An exposed stretch of protein that mixes charged side chains, nonpolar side chains and open backbone poses three problems at once. A partner must complement the charges, cover the nonpolar surface and replace the hydrogen bonds that the backbone would otherwise make with water. The endodeoxyribonuclease RusA, from the Terrabacteria group, presents such a site to a 71-residue minibinder. All structures and binding effects described here are predicted by computation, and none has been measured.

Target sequence: MISFTVYGEPVAQGRPRATTVNGMTRLYDPKKSRDFKQYVKLAASDYRPAKLLEGPLELSVKVYKSTLKSFSKKKAAEAEQGLLRPSKKPDVDNYIKGIKDGLNKVIWHDDSQIVDLHVSKFYSQKPRIEIQVKPLSQEEEQLCLLLISKD

Starting binder: SEEELMERILDLAESFFDFLEENGLEKLDAFAFPIGYDFIIIALVKEGNEYKFYKAYIDENGNEHFEEIKQ

The starting binder, which serves as the first lead, meets the target mainly through its first helix and first strand. The helix runs past target Arg15 and Pro16 toward Lys97 and Asp101. The strand pairs with a target strand, forming backbone hydrogen bonds from binder Ala30 to target Leu27 and from binder Ala32 to target Thr25.

The variant A30G/F33E, with both swaps in the first strand, is predicted to destabilize the complex. Gly30 keeps the backbone bond to target Leu27, but Glu33 gives up the contact that phenylalanine makes with target Met24, and binder Phe17 loses touch with target Asp29. A carboxylate is a poor cover for methionine, and glycine favors strands less than alanine does, so either swap could be responsible.

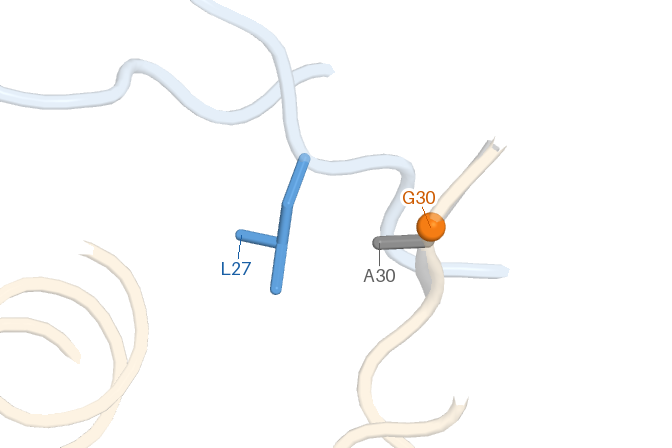
The A30G swap beside target Leu27, with the old side chain in gray, the new residue in orange and the target in blue. Dashes in these pictures mark polar contacts in a single prediction; a bond that most other predictions lack is treated as absent in the text.

A30G/I41V also lowers the predicted stability relative to the starting design. In the binder's second strand, Val41 still touches target Leu27 despite being one carbon shorter than isoleucine, and the backbone bond at position 30 survives. Binder Phe17 again parts from target Asp29, which casts suspicion on the shared glycine without isolating it.

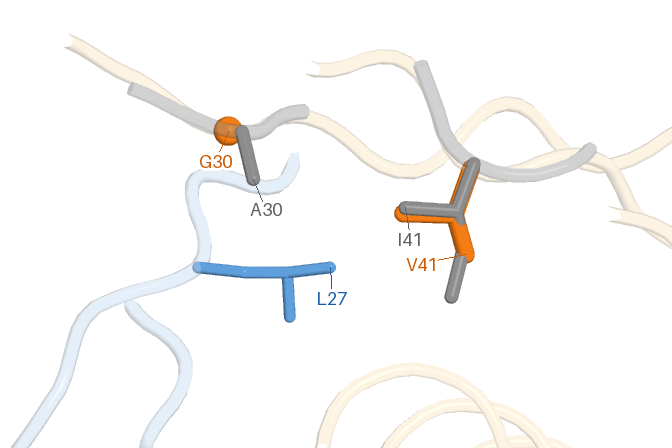
A30G and I41V around target Leu27.

A large destabilization is predicted for D29W/F31D/A32Y. In the current lead, binder Asp29 forms a salt bridge with target Arg26, Phe31 lies against target Met24 and Arg26, and Ala32 rests on target Thr25. The variant cannot be placed reliably, so its contacts are unknown. Removing a charge pair and an aromatic surface while adding bulk plausibly disrupts the strand pairing.

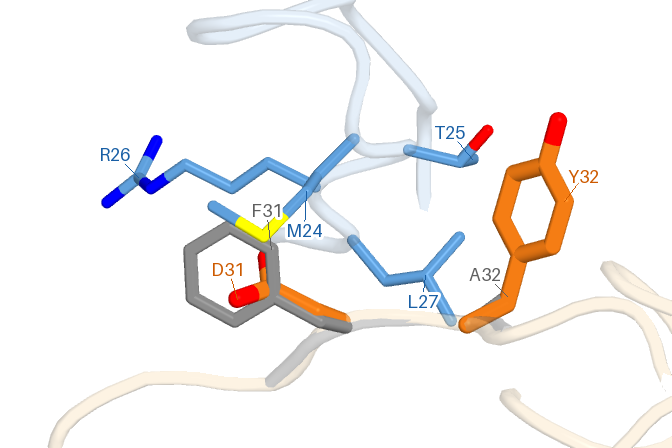
F31D and A32Y, laid onto the earlier design's pose, with target Met24, Thr25, Arg26 and Leu27.

L10E/A30M is predicted to destabilize the complex severely. Binder Leu10, in the first helix, normally leans on target Arg15 and Arg17. Glutamate might seem a natural partner for them, but arginine also has a hydrocarbon stem that leucine can cover. Met30 meanwhile adds bulk where the strands meet. No dependable bound structure emerges to distinguish these possible costs.

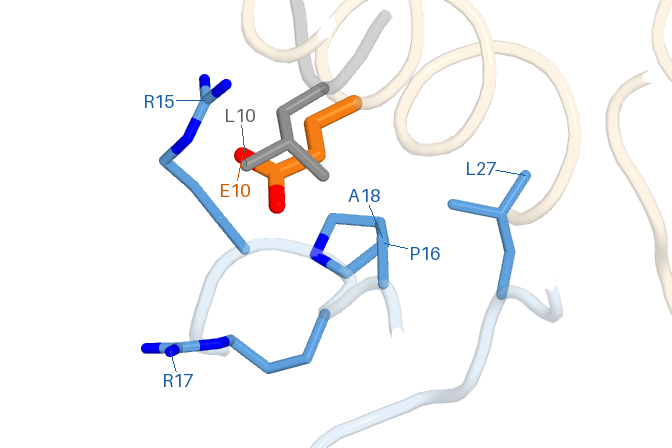
L10E among target Arg15, Pro16, Arg17, Ala18 and Leu27.

With D11W/A30W, the computed complex is much less stable, and its geometry is uncertain. The first swap removes the binder carboxylate that pairs with target Arg15. The second puts the largest side chain on a residue whose backbone bonds to target Leu27. Lost charge pairing and crowding are both reasonable explanations.

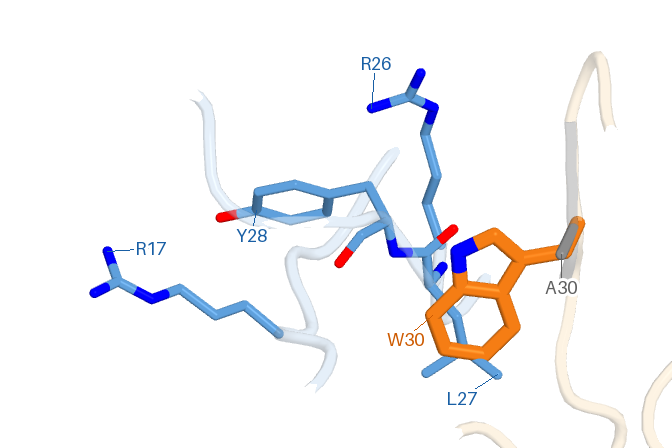
A30W, superimposed on the earlier design's pose, near target Arg17, Arg26, Leu27 and Tyr28.

The helix swaps M6F/E7Y are expected to destabilize the complex greatly. In the current lead, Met6 touches target Ala18, while Glu7 holds target Arg15 through both a salt bridge and a hydrogen bond involving the backbone. Tyrosine cannot supply that charge, and phenylalanine is less adaptable than methionine. Either may matter, as the variant has no well-defined placement.

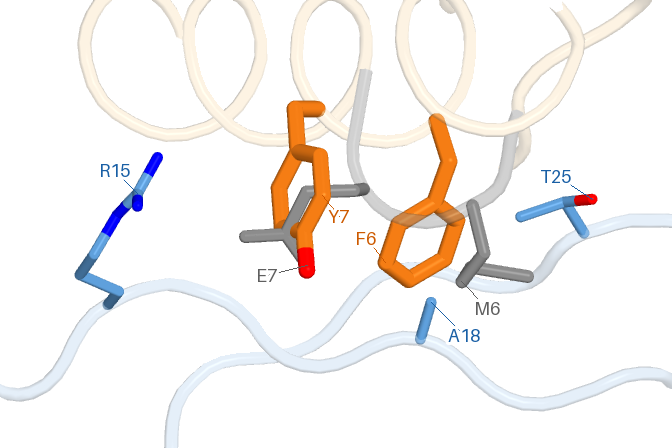
M6F and E7Y with target Arg15, Ala18 and Thr25.

I9L/E21D is predicted to stabilize the complex and becomes the current lead. Leu9 preserves the contact with target Leu27, which binder Ala13 now reaches as well. Farther along the helix, Asp21 gains a salt bridge to target Lys37, although it stays near the like charge of target Asp101 and now approaches target Asp29 too. The benefit could come from closer nonpolar packing, the new charge pair or both.

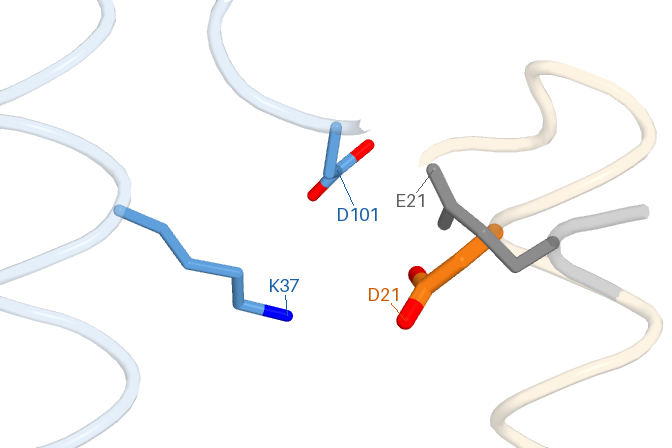
E21D with target Lys37 and Asp101.

Built on that lead, D21M/K27L/F31Y brings a further predicted stabilization, and all three swaps are carried forward. Met21 lies against target Gln13, Lys37 and Asp101, giving up the salt bridge but also removing an acid from acidic surroundings. Binder Leu27 loses the bridge that lysine makes to target Asp29, and binder Phe17 also leaves that residue. Tyr31 keeps the ring contacts with target Met24 and Arg26. Relief of repulsion and added packing at position 21 may outweigh the lost bridges, though the swaps are not tested separately.

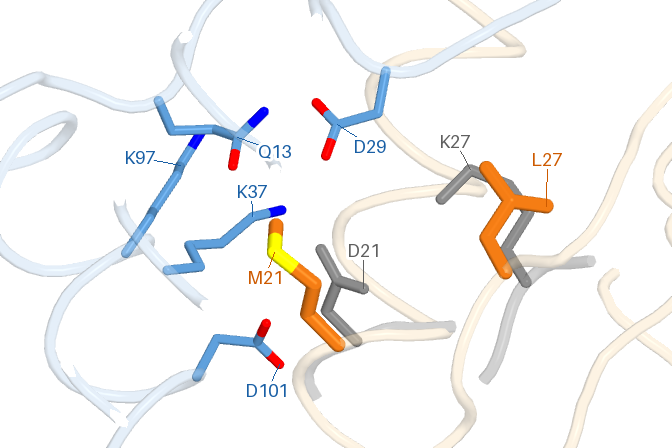
D21M and K27L with target Gln13, Asp29, Lys37, Lys97 and Asp101.

Predicted stability falls sharply with L10E/A30M/A32V. The swaps replace the leucine that covers target Arg15 and enlarge both alanines that sit against target Leu27 and Thr25. No trustworthy arrangement of the partners results. Since L10E/A30M fares similarly in the starting background, the valine need not be the cause.

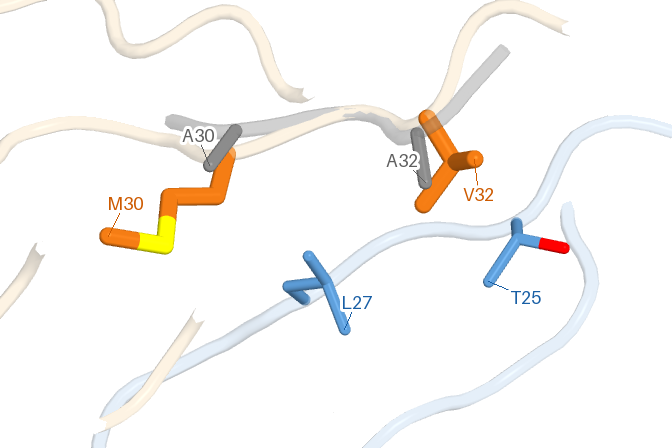
A30M and A32V, overlaid on the earlier design's pose, opposite target Thr25 and Leu27.

F17L/E22Q is predicted to stabilize the complex and takes over as the current lead. Binder Phe17 contacts target Pro16, Leu27 and Tyr28, whereas the smaller leucine contacts Pro16 and Asp29. Position 22 remains peripheral, but glutamine removes a negative charge near target Asp111. Elsewhere, binder Glu14 settles against target Arg15, and Met21 gains a backbone hydrogen bond with target Asn104. These changes suggest a better-seated helix, to which either swap could contribute.

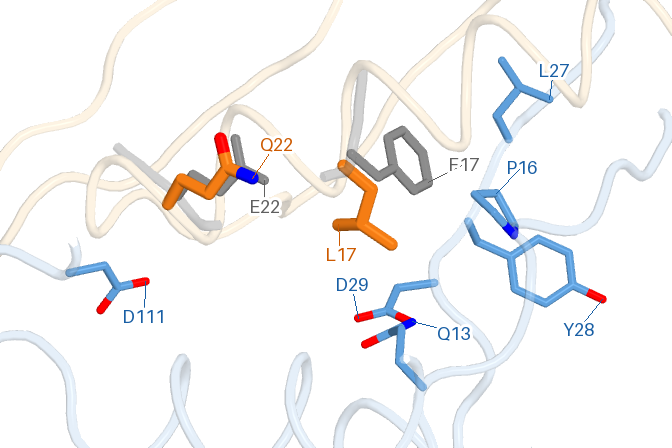
F17L and E22Q with target Gln13, Pro16, Leu27, Tyr28, Asp29 and Asp111.

Y31F/K55V leaves the predicted stability essentially unchanged, so the current lead stays. Either ring at position 31 covers target Met24 and Arg26, which suggests that the hydroxyl adds little. Position 55, in the binder's third strand, makes no lasting contact with the target as either lysine or valine.

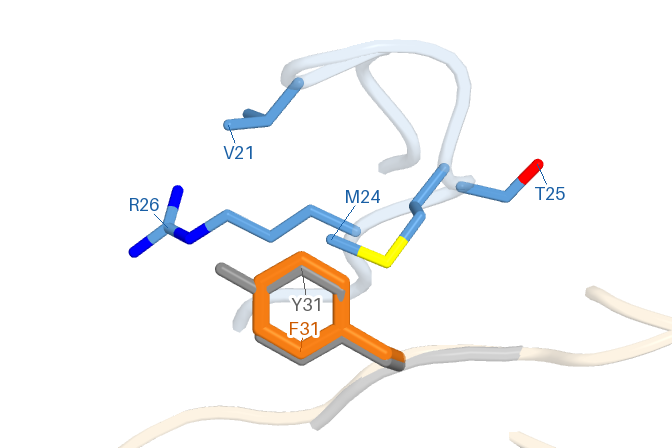
Y31F beside target Val21, Met24, Thr25 and Arg26.

For E7Y/L27R, the prediction is a strong destabilization. Tyr7 only grazes target Arg15, losing both the salt bridge and the hydrogen bond, and binder Leu10 comes away from the same arginine. Binder Arg27 finds target Tyr28, where leucine only skims target Asp29. That new contact appears too small a return for the loosened hold on Arg15.

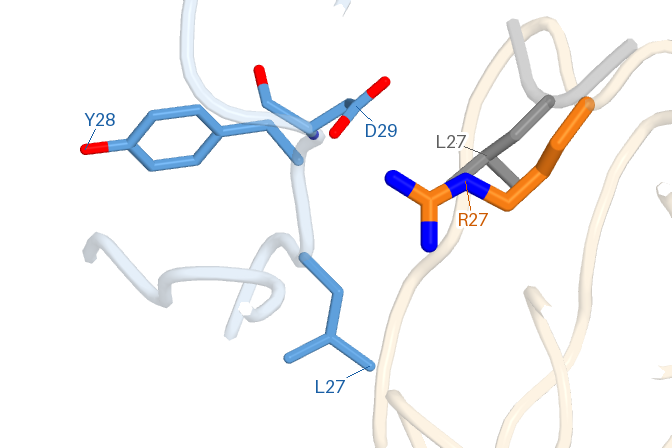
The binder swap L27R near target Leu27, Tyr28 and Asp29.

L9F/D11I is predicted to destabilize the complex by a wide margin. Phenylalanine puts a larger, rigid group where binder Leu9 meets target Leu27, and isoleucine cannot reproduce the salt bridge from binder Asp11 to target Arg15. The binding mode is unresolved, as it is in the variant containing D11W, which is consistent with a need for that acid.

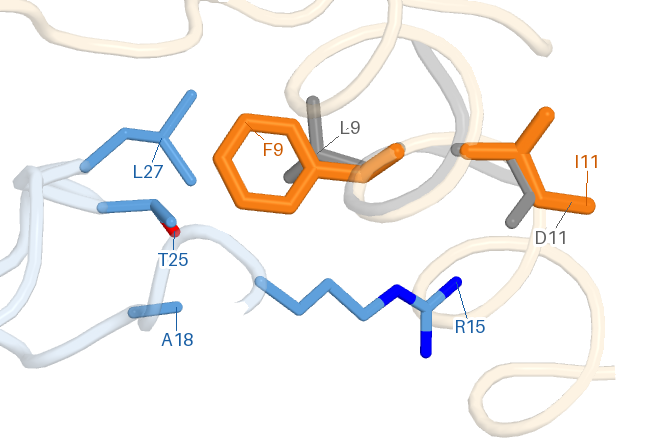
L9F and D11I, laid onto the earlier design's pose, with target Arg15, Ala18, Thr25 and Leu27.

G24N/Y31E/I41V gives a far less stable modelled complex, with no reliable orientation. In the current lead, loop residue Gly24 lies at the fringe of target Asn104 and Lys105, and Ile41 touches target Leu27. Glu31 could in principle pair with target Arg26, but it removes the ring that covers both that residue and Met24. The result echoes the variant containing F31D, although companion swaps cloud both comparisons.

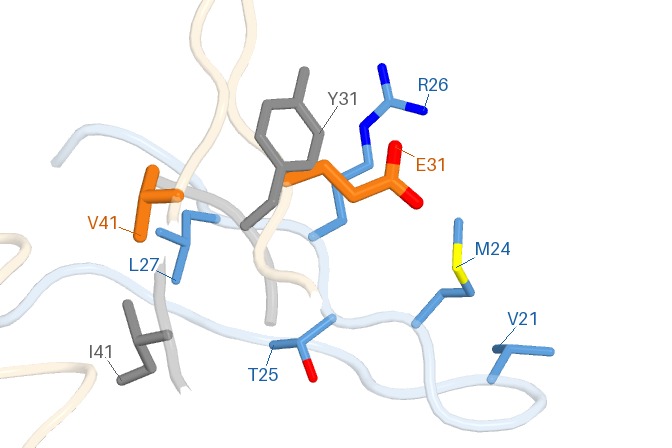
Y31E and I41V with target Val21, Met24, Thr25, Arg26 and Leu27.

A steep loss of predicted stability follows L10W/G24P. Trp10 contacts target Pro16, Arg17 and Ala18 in place of Arg15, and Pro24 presses against target Asn104 and Lys105, which glycine scarcely reaches. However, binder Glu7 loses its hydrogen bond to target Arg15, Glu14 no longer lies against that arginine, and Leu9 separates from target Leu27. The new side chains seem to win their contacts by displacing more useful ones.

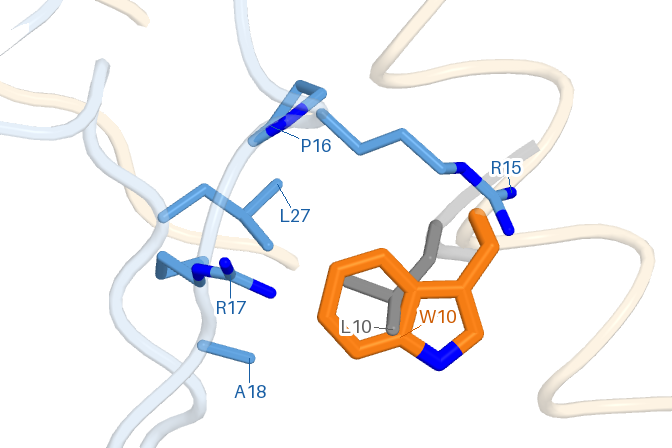
L10W among target Arg15, Pro16, Arg17, Ala18 and Leu27.

E7Q/A13L/N23E is predicted to destabilize the complex heavily. Gln7 resembles glutamate in shape but lacks its charge and hardly reaches target Arg15, and binder Leu10 and Glu14 also lose their packing there. Leu13 keeps alanine's partners, target Pro16 and Leu27. Glu23 brushes target Asn104 and Lys105, where asparagine has no steady contact, and binder Gln22 gains a backbone hydrogen bond with Asn104. The missing charge is a likely cause, though the bulkier Leu13 could also shift the helix.

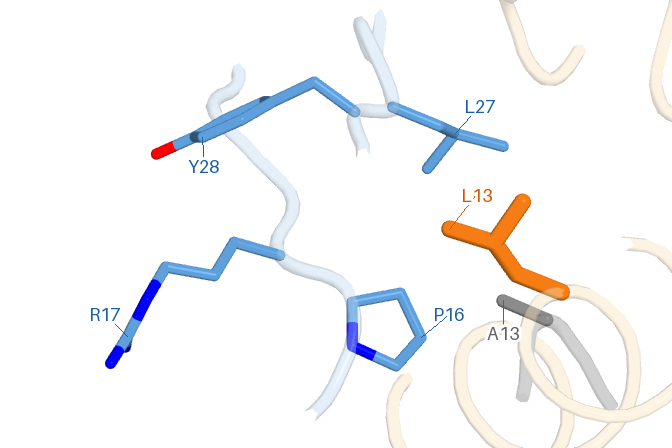
A13L beside target Pro16, Arg17, Leu27 and Tyr28.

The best design overall is the lead established by F17L/E22Q. It differs from the start by I9L/F17L/E21M/E22Q/K27L/F31Y and is predicted to form a far more stable complex, with a confidently modelled interface.

Final binder: SEEELMERLLDLAESFLDFLMQNGLELLDAYAFPIGYDFIIIALVKEGNEYKFYKAYIDENGNEHFEEIKQ

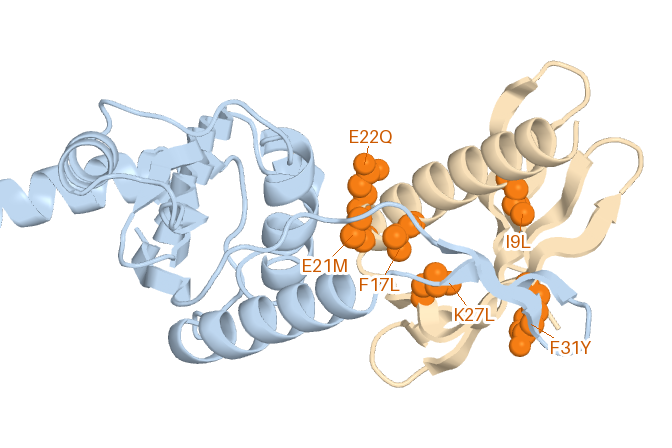
The whole final complex, with the target in pale blue, the binder in pale orange and the side chains that differ from the start as orange spheres.

The predictions favor a binder that surrounds target Arg15 with both charge and hydrocarbon: acids at positions 7, 11 and 14, and leucine at 10. Binder Glu14 and Asp18 also pair with target Lys97. Modest aliphatic side chains at positions 9, 13, 17 and 41 cover the patch formed by target Pro16 and Leu27. Near target Asp101 and Asp111, the favored helix turns neutral, with methionine at 21 and glutamine at 22. Along the paired strand, the preferred pattern is alanine at 30 and 32, an acid at 29 for target Arg26, and phenylalanine or tyrosine at 31 over target Met24 and Arg26.

The changes to avoid are removing the acids at 7 or 11, putting an acid or tryptophan at 10, replacing the ring at 31 with an acid, and exchanging Ala30 for glycine or a bulky residue. Because every variant combines swaps, these preferences are inferred from recurring patterns. Together they suggest that predicted stability depends more on preserving the hold on Arg15 and the strand pairing than on adding contacts at the edges.